Client: The target is ribosomal protein S18-alanine N-acetyltransferase from Pseudomonadota. The site is a stretch of beta strands and their neighbouring loops.

The target sequence is: MAHTVRPASPVDASGLAAIDTRVNISPWTETQFAAACAGGEGNHAWALVVEEDGRLEGFVVVSQVLDEATLLSIAIAPPQQRRGLGRLLLSAALARAQRDGAQRCLLEVRETNVAARRLYTENGFALDGVRKNYYPCEGGREDAVLMSKELKGTANECA

The starting design, a 63-residue minibinder, is: RSEKLERIIKKAKRYVAFFKKEYPTYSPDVLINIVMHRMDSYIYDLSEEDKNEVRKELRKALQ

The two are predicted to dock like this:
């Protein structure tokens, strides 16, 4: 069991940006990751990372305000030989969001991102709606799928 | 006004109060934009008239 999930810190920002550049059409900058990892008064974003043998293998970024969390980004570094890492990160993020008082987690995902949509569906997210022509893509724009998961019922199970 | 719009306005007022406390020097226009952006998943399919009603109610709450 070589995988470790831990909170991100600002020193992780360059490694997170490197992963994101390899896997995301519109990657965040190192500065954006540093801000999400900083914590502190007024900061509503946080991130978790998964490591193997000291290497960053993936991350999840969440923004939480009051009783609602938004999953801003989740990524696993190539090669994606460990198919369970996305689920591991997502489960840890939802657990933290619930402990921090979230009753619902929301997200938006490209319609064509079949792998991410499958991950979310398999982990209890449901379709909320579609935003037409939301994301830019080659030759035009594509729809965003809006999904959410209720967290309040699972809080009772933890008690 | 509809029950859906009323629920959205109620939630928006909770958010604007939260952000006003967090950013006490931000102008009303900036605070309203922050709330509208945060609540996009609730308001994206509203008419522009209904979105303006939400903005109007947020401005009243900030006075």
């Amino acid at each position: 069991m070589a995988h470790t999930v831990r909170p991100a810190s600002p020193v992780d920002a360059s490694g997170l940006a490197a992963i994101d550049t390899r896997v995301n059409i519109s990657p965040w900058t190192e500065t954006q990751f540093a801000a999400a990892c900083a914590g502190g008064e007024g900061n509503h974003a946080w991130a978790l990372v998964v490591e193997e043998d000291g290497r960053l293998e993936g991350f999840v970024v969440v923004s939480q305000v009051l009783d609602e969390a938004t999953l801003l980004s989740i990524a696993i570094a190539p090669p994606q030989q460990r198919r369970g890492l996305g689920r591991l990160l997502l489960s840890a993020a939802l657990a933290r969001a619930q402990r921090d008082g979230a009753q619902r987690c929301l997200l938006e995902v490209r319609e064509t991102n079949v792998a991410a949509r499958r991950l979310y569906t398999e982990n209890g997210f449901a379709l909320d709606g579609v935003r037409k022509n939301y994301y830019p893509c080659e030759g035009g724009r594509e729809d965003a799928v809006l999904m959410s998961k209720e967290l309040k019922g699972t809080a009772n199970e933890c008690a | 006004r509809s029950e859906k719009l009323e629920r959205i306005i109620k939630k928006a007022k909770r958010y604007v109060a939260f952000f006003k406390k967090e950013y006490p020097t931000y102008s009303p226009d900036v605070l309203i934009n922050i709330v509208m952006h945060r609540m996009d998943s609730y308001i994206y399919d509203l008419s522009e008239e209904d979105k303006n009603e939400v903005r109007k109610e947020l401005r009243k709450a900030l006075q």

How does it sit on that site?

Consultant: Its first two helices supply most of the contacts. Every structure and outcome here is predicted by a model, and none has been checked by experiment. Each round makes one or more swaps in the working design, meaning the best binder so far, and is judged against it.

Client: The first round combines R14K, F18I and E22R in helix 1. R14 forms a salt bridge with target D67, F18 lies against target H44, V65 and L66, and E22 touches that same histidine. Tell me whether these swaps affect binding.

Consultant: They seem to: predicted binding weakens, so the starting design stays. The variant has no reliable placement on the target, which leaves its contacts unknown, and no single swap can be blamed.

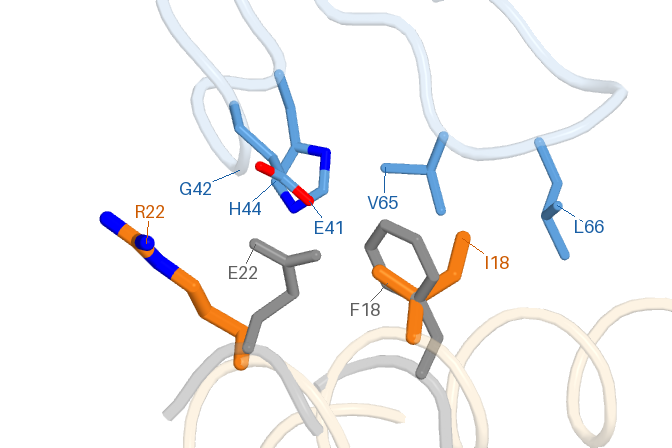
E22R and F18I near target H44, V65 and L66, with old side chains gray, new ones orange and target residues blue. Throughout, dashed lines are the polar contacts of just the one model drawn; the text follows the consensus of the predictions, so the two can differ.

Client: In helix 2, S41 only grazes target L106. Would S41F be a step backward?

Consultant: No, a predicted step forward, and it enters the working design. F41 rests against target L106, D128, L146 and M147. The ring probably covers a largely hydrophobic patch that serine is too small to fill.

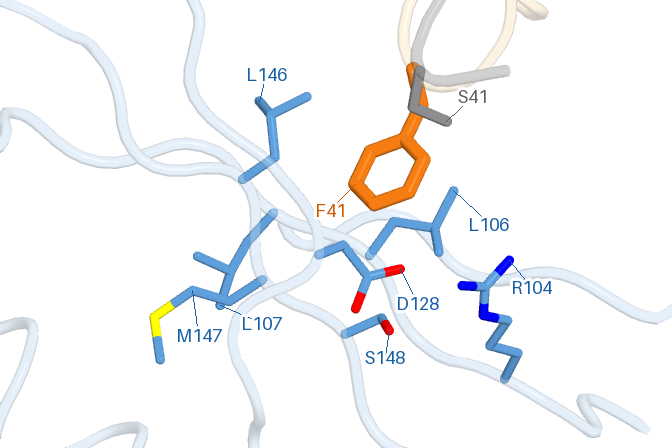
S41F with target L106, D128, L146 and M147.

Client: Its neighbour Y42 hydrogen-bonds to target E68 and R104 and leans on target E68 and L106. Could you help me understand the effect of Y42F on recognition?

Consultant: Recognition is predicted to suffer, so tyrosine stays. F42 preserves the packing but loses the hydrogen bonds. Since only the hydroxyl is removed, its links to those charged side chains probably matter.

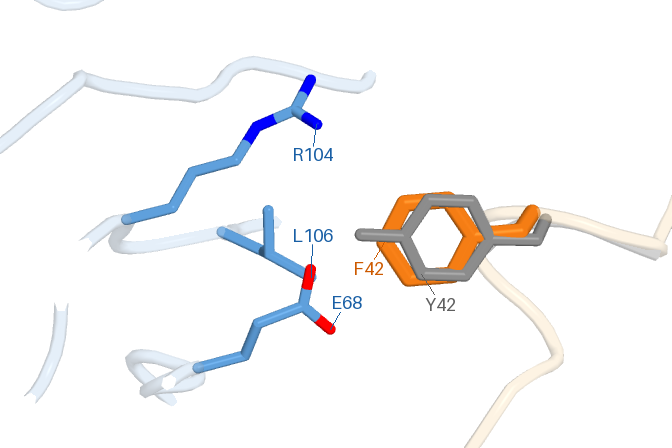
Y42F beside target E68, R104 and L106.

Client: Next come Y23L and D40R. Y23, in a loop, brushes target G42 and H44. D40, in helix 2, pairs with target R131 but sits near the like charge of target E108. Pick the word for this variant's binding: stronger or weaker?

Consultant: Stronger, in the prediction, and both swaps carry forward. L23 just skims target G42, while R40 forms a salt bridge with target E108, though it is close to the positive target R131. Binder E22 now hydrogen-bonds to target H44, and binder F41 trades target D128 and M147 for T70 and L107. Relieving repulsion with target E108 may help, but the loop swap could contribute too.

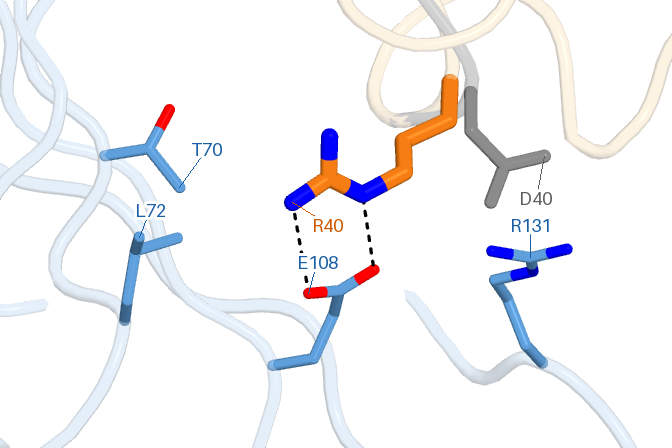
D40R with target T70, L72, E108 and R131.

Client: Given that salt bridge from R40 to target E108, does R40S impair binding?

Consultant: No; modelled binding is about the same, and the working design retains R40. S40 hardly reaches target E108 or R131, and binder F41 shifts back toward target D128 and M147. The bridge appears dispensable, so avoiding an acid here may matter more than supplying a base.

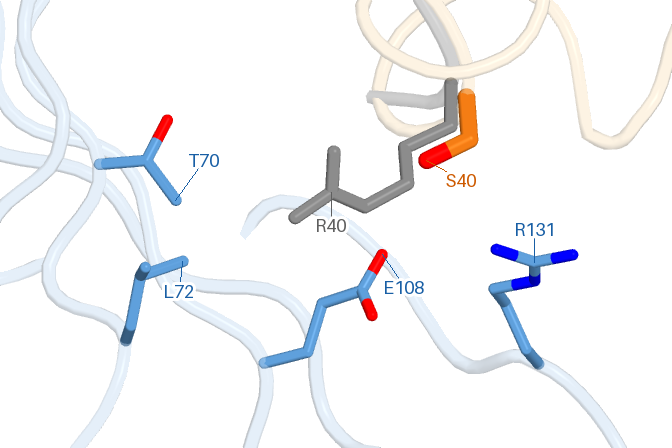
R40S near target E108 and R131.

Client: Y44, in helix 2, lies against target R131 and L146. Would you keep the Y44R variant or drop it?

Consultant: Drop it; predicted binding suffers badly, and no dependable bound arrangement emerges. Losing the ring's broad packing surface is a likely cause, and a positive charge beside target R131 may add to the cost.

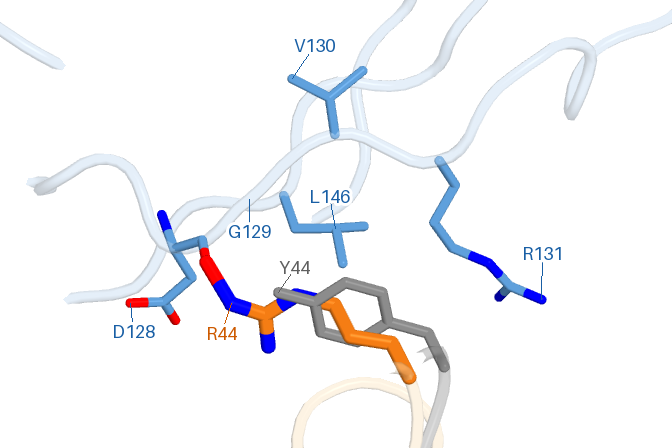
Y44R with target D128, R131 and L146.

Client: Now take F19H, E22L and Y42D. F19, in helix 1, touches target V65, E22 hydrogen-bonds to target H44, and Y42 bonds to target E68 and R104. Tell me whether this set affects binding.

Consultant: It seems to: computed binding weakens greatly, and the set is discarded. The model cannot place this variant with confidence. Aspartate could repel target E68, but the other swaps also disturb contacts.

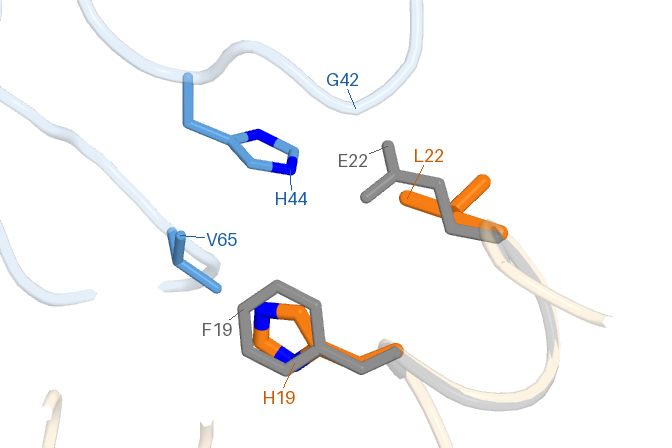
E22L and F19H near target G42, H44 and V65, with the variant laid onto the earlier design's pose.

Client: Would E22K alone, replacing the hydrogen-bond partner of target H44, be a step backward?

Consultant: Yes, predicted binding worsens, so E22 remains. K22 scarcely meets the histidine. Binder R40 and Y44 gain packing on target R131 and G129 respectively, apparently too little to compensate. Glutamate can accept a hydrogen bond from histidine and a charged lysine cannot, which may explain the loss.

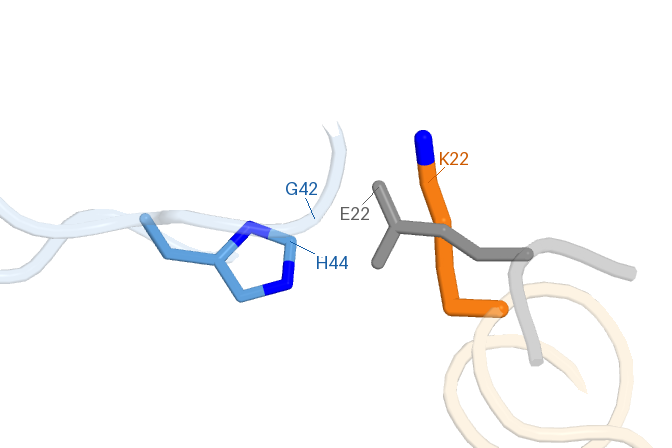
E22K beside target G42 and H44.

Client: F18 spans target H44, V65 and L66. I wonder what F18V does to recognition.

Consultant: Recognition suffers in the model, and F18 stays. V18 reaches only target L66. Binder R14 gains contact with that leucine, but binder F19 loses target V65. A short, branched side chain probably cannot cover this surface as a flat ring does.

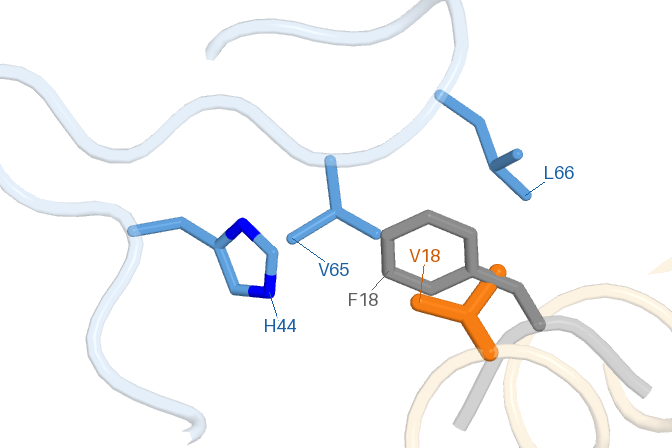
F18V with target H44, V65 and L66.

Client: K11, in helix 1, makes a salt bridge with target E68. Is binding stronger or weaker with K11N?

Consultant: Weaker, by prediction, so lysine is retained. N11 has no lasting target contact, although binder Y42 picks up target L106. Asparagine likely lacks both the reach and the charge to engage the glutamate.

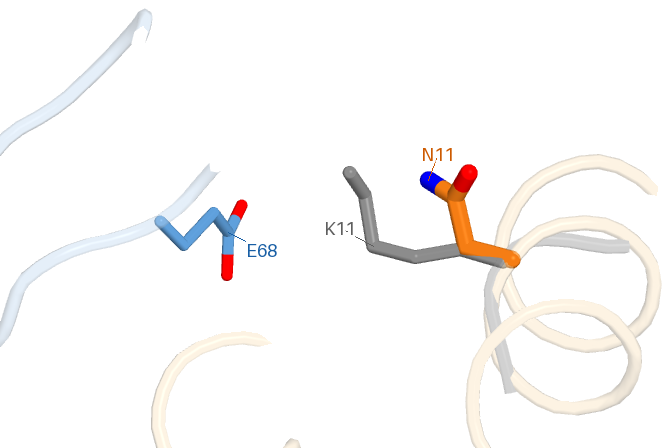
K11N beside target E68.

Client: K11 and Y42 both engage target E68, Y42 also bonds to target R104, and F19 touches target V65. Do K11H, F19H and Y42Q together impair binding?

Consultant: Yes, predicted binding is severely impaired, and none is adopted. There is no trustworthy pose to inspect. Disrupting the polar network around target E68 would fit the earlier single swaps, though each change's share is unknown.

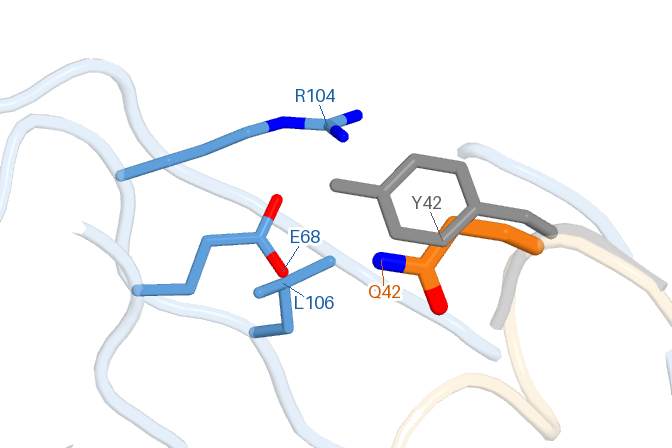
Y42Q near target E68, R104 and L106, with the variant overlaid on the earlier design's pose.

Client: Y15, in helix 1, rests on target V65 and L66 and hydrogen-bonds to target E68. F18 covers target H44, V65 and L66, and F41 meets target T70, L106, L107 and E108. Would you keep or drop a variant with Y15E, F18I and F41K?

Consultant: Drop it; computed binding falls sharply, and its position on the target is uncertain. Stripping rings from both helices while putting charges near hydrophobic surfaces is a plausible collective cause.

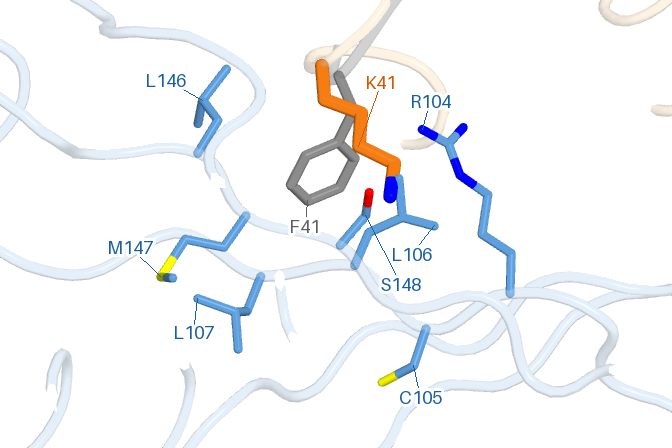
F41K near target R104, L106, L107 and L146, with the variant set onto the earlier design's pose.

Client: L23 grazes target G42. R38, in helix 2, hydrogen-bonds to target S63 and touches target V65, while Y42 bonds to target E68 and R104. Tell me whether L23T, R38S and Y42F affect binding.

Consultant: They seem to: modelled binding is far weaker, with no convincing placement, so the working design stands. Y42F is already unfavourable alone. Shortening R38 may add to that, but this round doesn't isolate it.

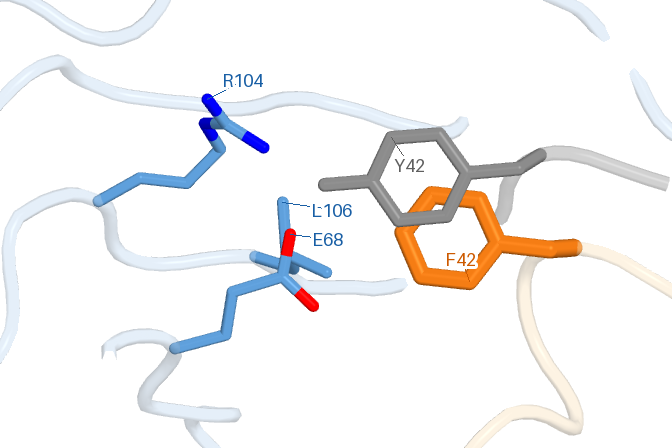
Y42F with target E68, R104 and L106.

Client: Back to Y44, whose ring lies on target R131 and L146. Would Y44T be a step backward?

Consultant: Yes, a large one in predicted binding, and Y44 stays. Again the model settles on no reliable pose. Threonine adds no charge, so the missing tyrosine ring is the likelier common explanation for this result and that of Y44R.

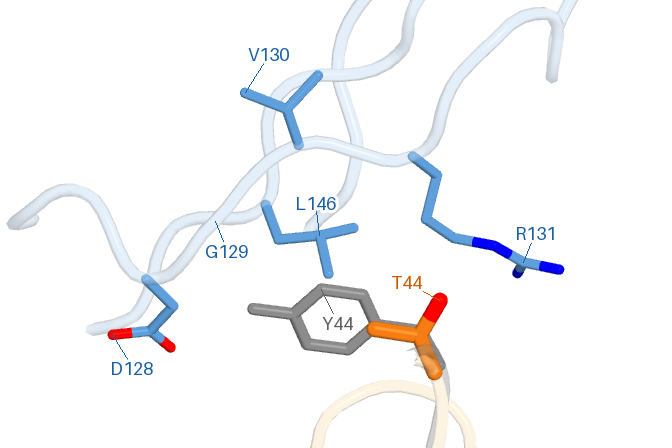
Y44T near target G129, V130, R131 and L146.

Client: R14 pairs with target D67, and F18 sits over target H44, V65 and L66. Help me understand how R14L with F18L affects recognition.

Consultant: Predicted recognition suffers greatly, so neither is kept. L14 makes no steady target contact and L18 touches only target L66, while binder Y44 gains target G129. The lost salt bridge and reduced coverage may both contribute.

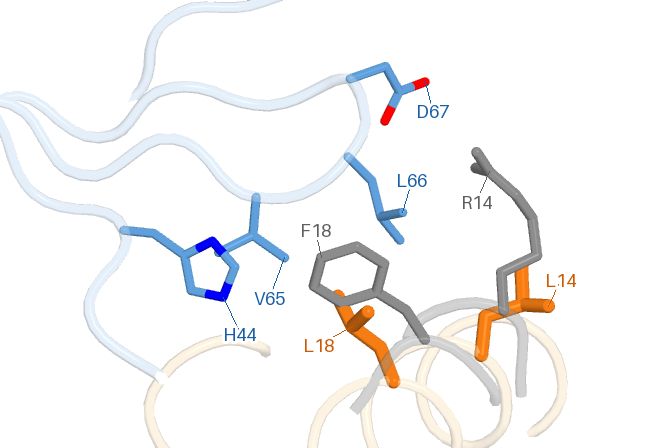
F18L and R14L with target H44, V65, L66 and D67.

Client: Consider R14Q, E22R and F41Y. R14 bridges to target D67, E22 bonds to target H44, and F41 contacts target T70, L106, L107 and E108. Stronger or weaker?

Consultant: Much weaker, as computed, and the set is dropped. Q14 only brushes target L66, and R22 touches target H44 without the hydrogen bond. Y41 lies against target L106, D128 and L146 and hydrogen-bonds to target D128 and S148, while binder Y42 loses packing on target R104. The helix 1 losses may outweigh the new bonds, but F41Y can't be judged separately.

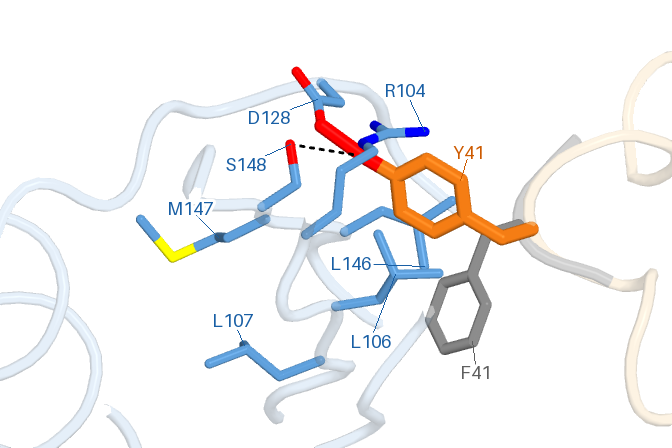
F41Y with target L106, D128, L146 and S148.

Client: K4 in helix 1, and V30 and V35 in helix 2, have no steady contact with the target. Do K4R, V30T and V35A impair binding?

Consultant: No, they improve predicted binding, and all join the working design. The new residues make no steady target contact either, so the contacts don't explain the gain.

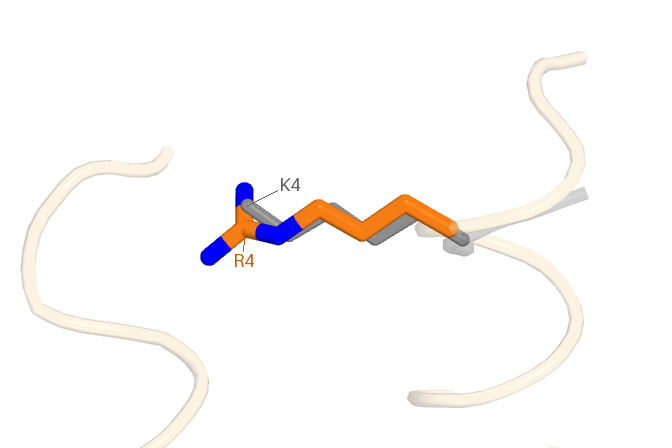
K4R, with no target residue close enough to be drawn.

Client: F18H comes paired with I43T. F18 covers target H44, V65 and L66, while I43, in helix 2, has no persistent target contact. Keep or drop?

Consultant: Either way; predicted binding hardly shifts, so the working design is unchanged. H18 holds target V65 and L66 but loses target H44, and T43 stays uninvolved. Compared with valine, histidine may do better because it is still a flat ring, though the paired swap limits that inference.

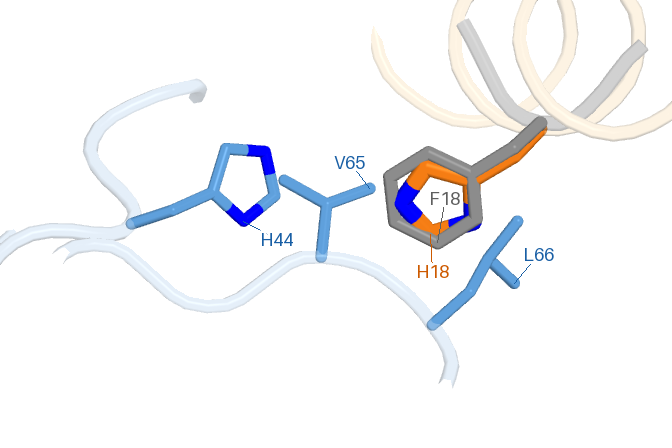
F18H beside target H44, V65 and L66.

Client: F19 touches target V65, and I34, in helix 2, has no stable target contact. Tell me whether F19Y with I34M affects binding.

Consultant: It seems to: modelled binding improves, and both swaps are kept. Y19 only skims target V65, and M34 has no steady contact. Nothing in those contacts accounts for the gain, and neither swap can be credited alone.

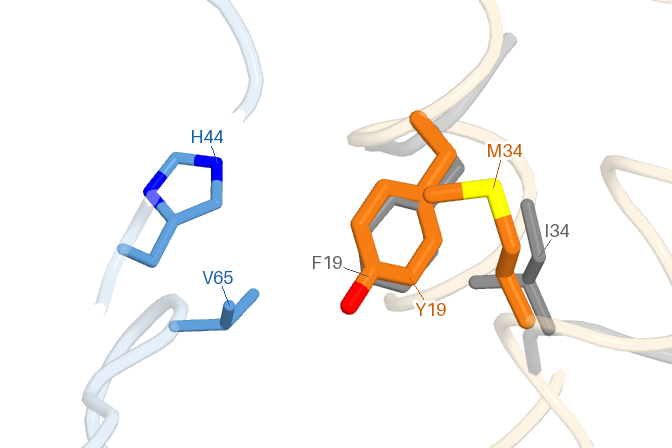
F19Y and I34M with target H44 and V65.

Client: Which design is best overall?

Consultant: That one, carrying K4R, F19Y, Y23L, V30T, I34M, V35A, D40R and S41F. It is predicted to bind far better than the start, with a confidently modelled interface.

Its sequence is: RSERLERIIKKAKRYVAFYKKELPTYSPDTLINMAMHRMRFYIYDLSEEDKNEVRKELRKALQ

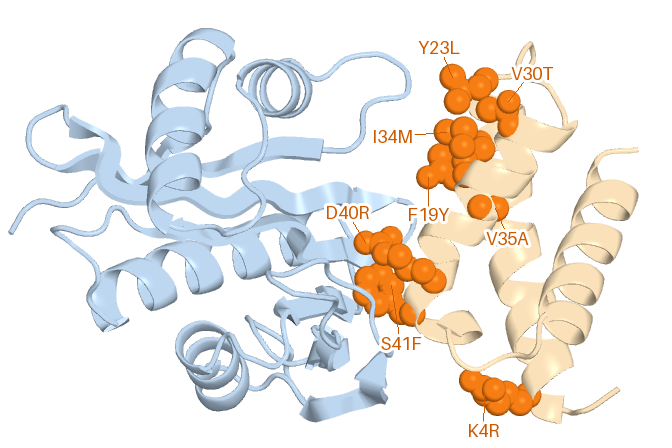
The whole final complex, with the target pale blue, the binder pale orange and side chains that differ from the start as orange spheres.

Client: So what does this target want from a binder?

Consultant: On helix 1, the predictions favor positive side chains at 11 and 14, facing target E68 and D67, and a hydrogen-bond acceptor such as glutamate at 22 for target H44. Rings at 15 and 18 cover target V65 and L66, with Y15 also bonding to target E68.

On helix 2, they favor phenylalanine at 41 over target L106, tyrosine at 42 with its hydroxyl reaching target E68 and R104, and tyrosine at 44 against target R131 and L146. R38 hydrogen-bonds to target S63 and nearby backbone. Position 40 accepts arginine or serine, and an acid there may be unwelcome beside target E108. The case for R14, Y15 and R38 is less direct, since they change only alongside other residues.

The predictions argue against replacing the ring at 18 or 44 with a non-aromatic side chain, removing the hydroxyl at 42, losing the charge at 11, or reversing it at 22.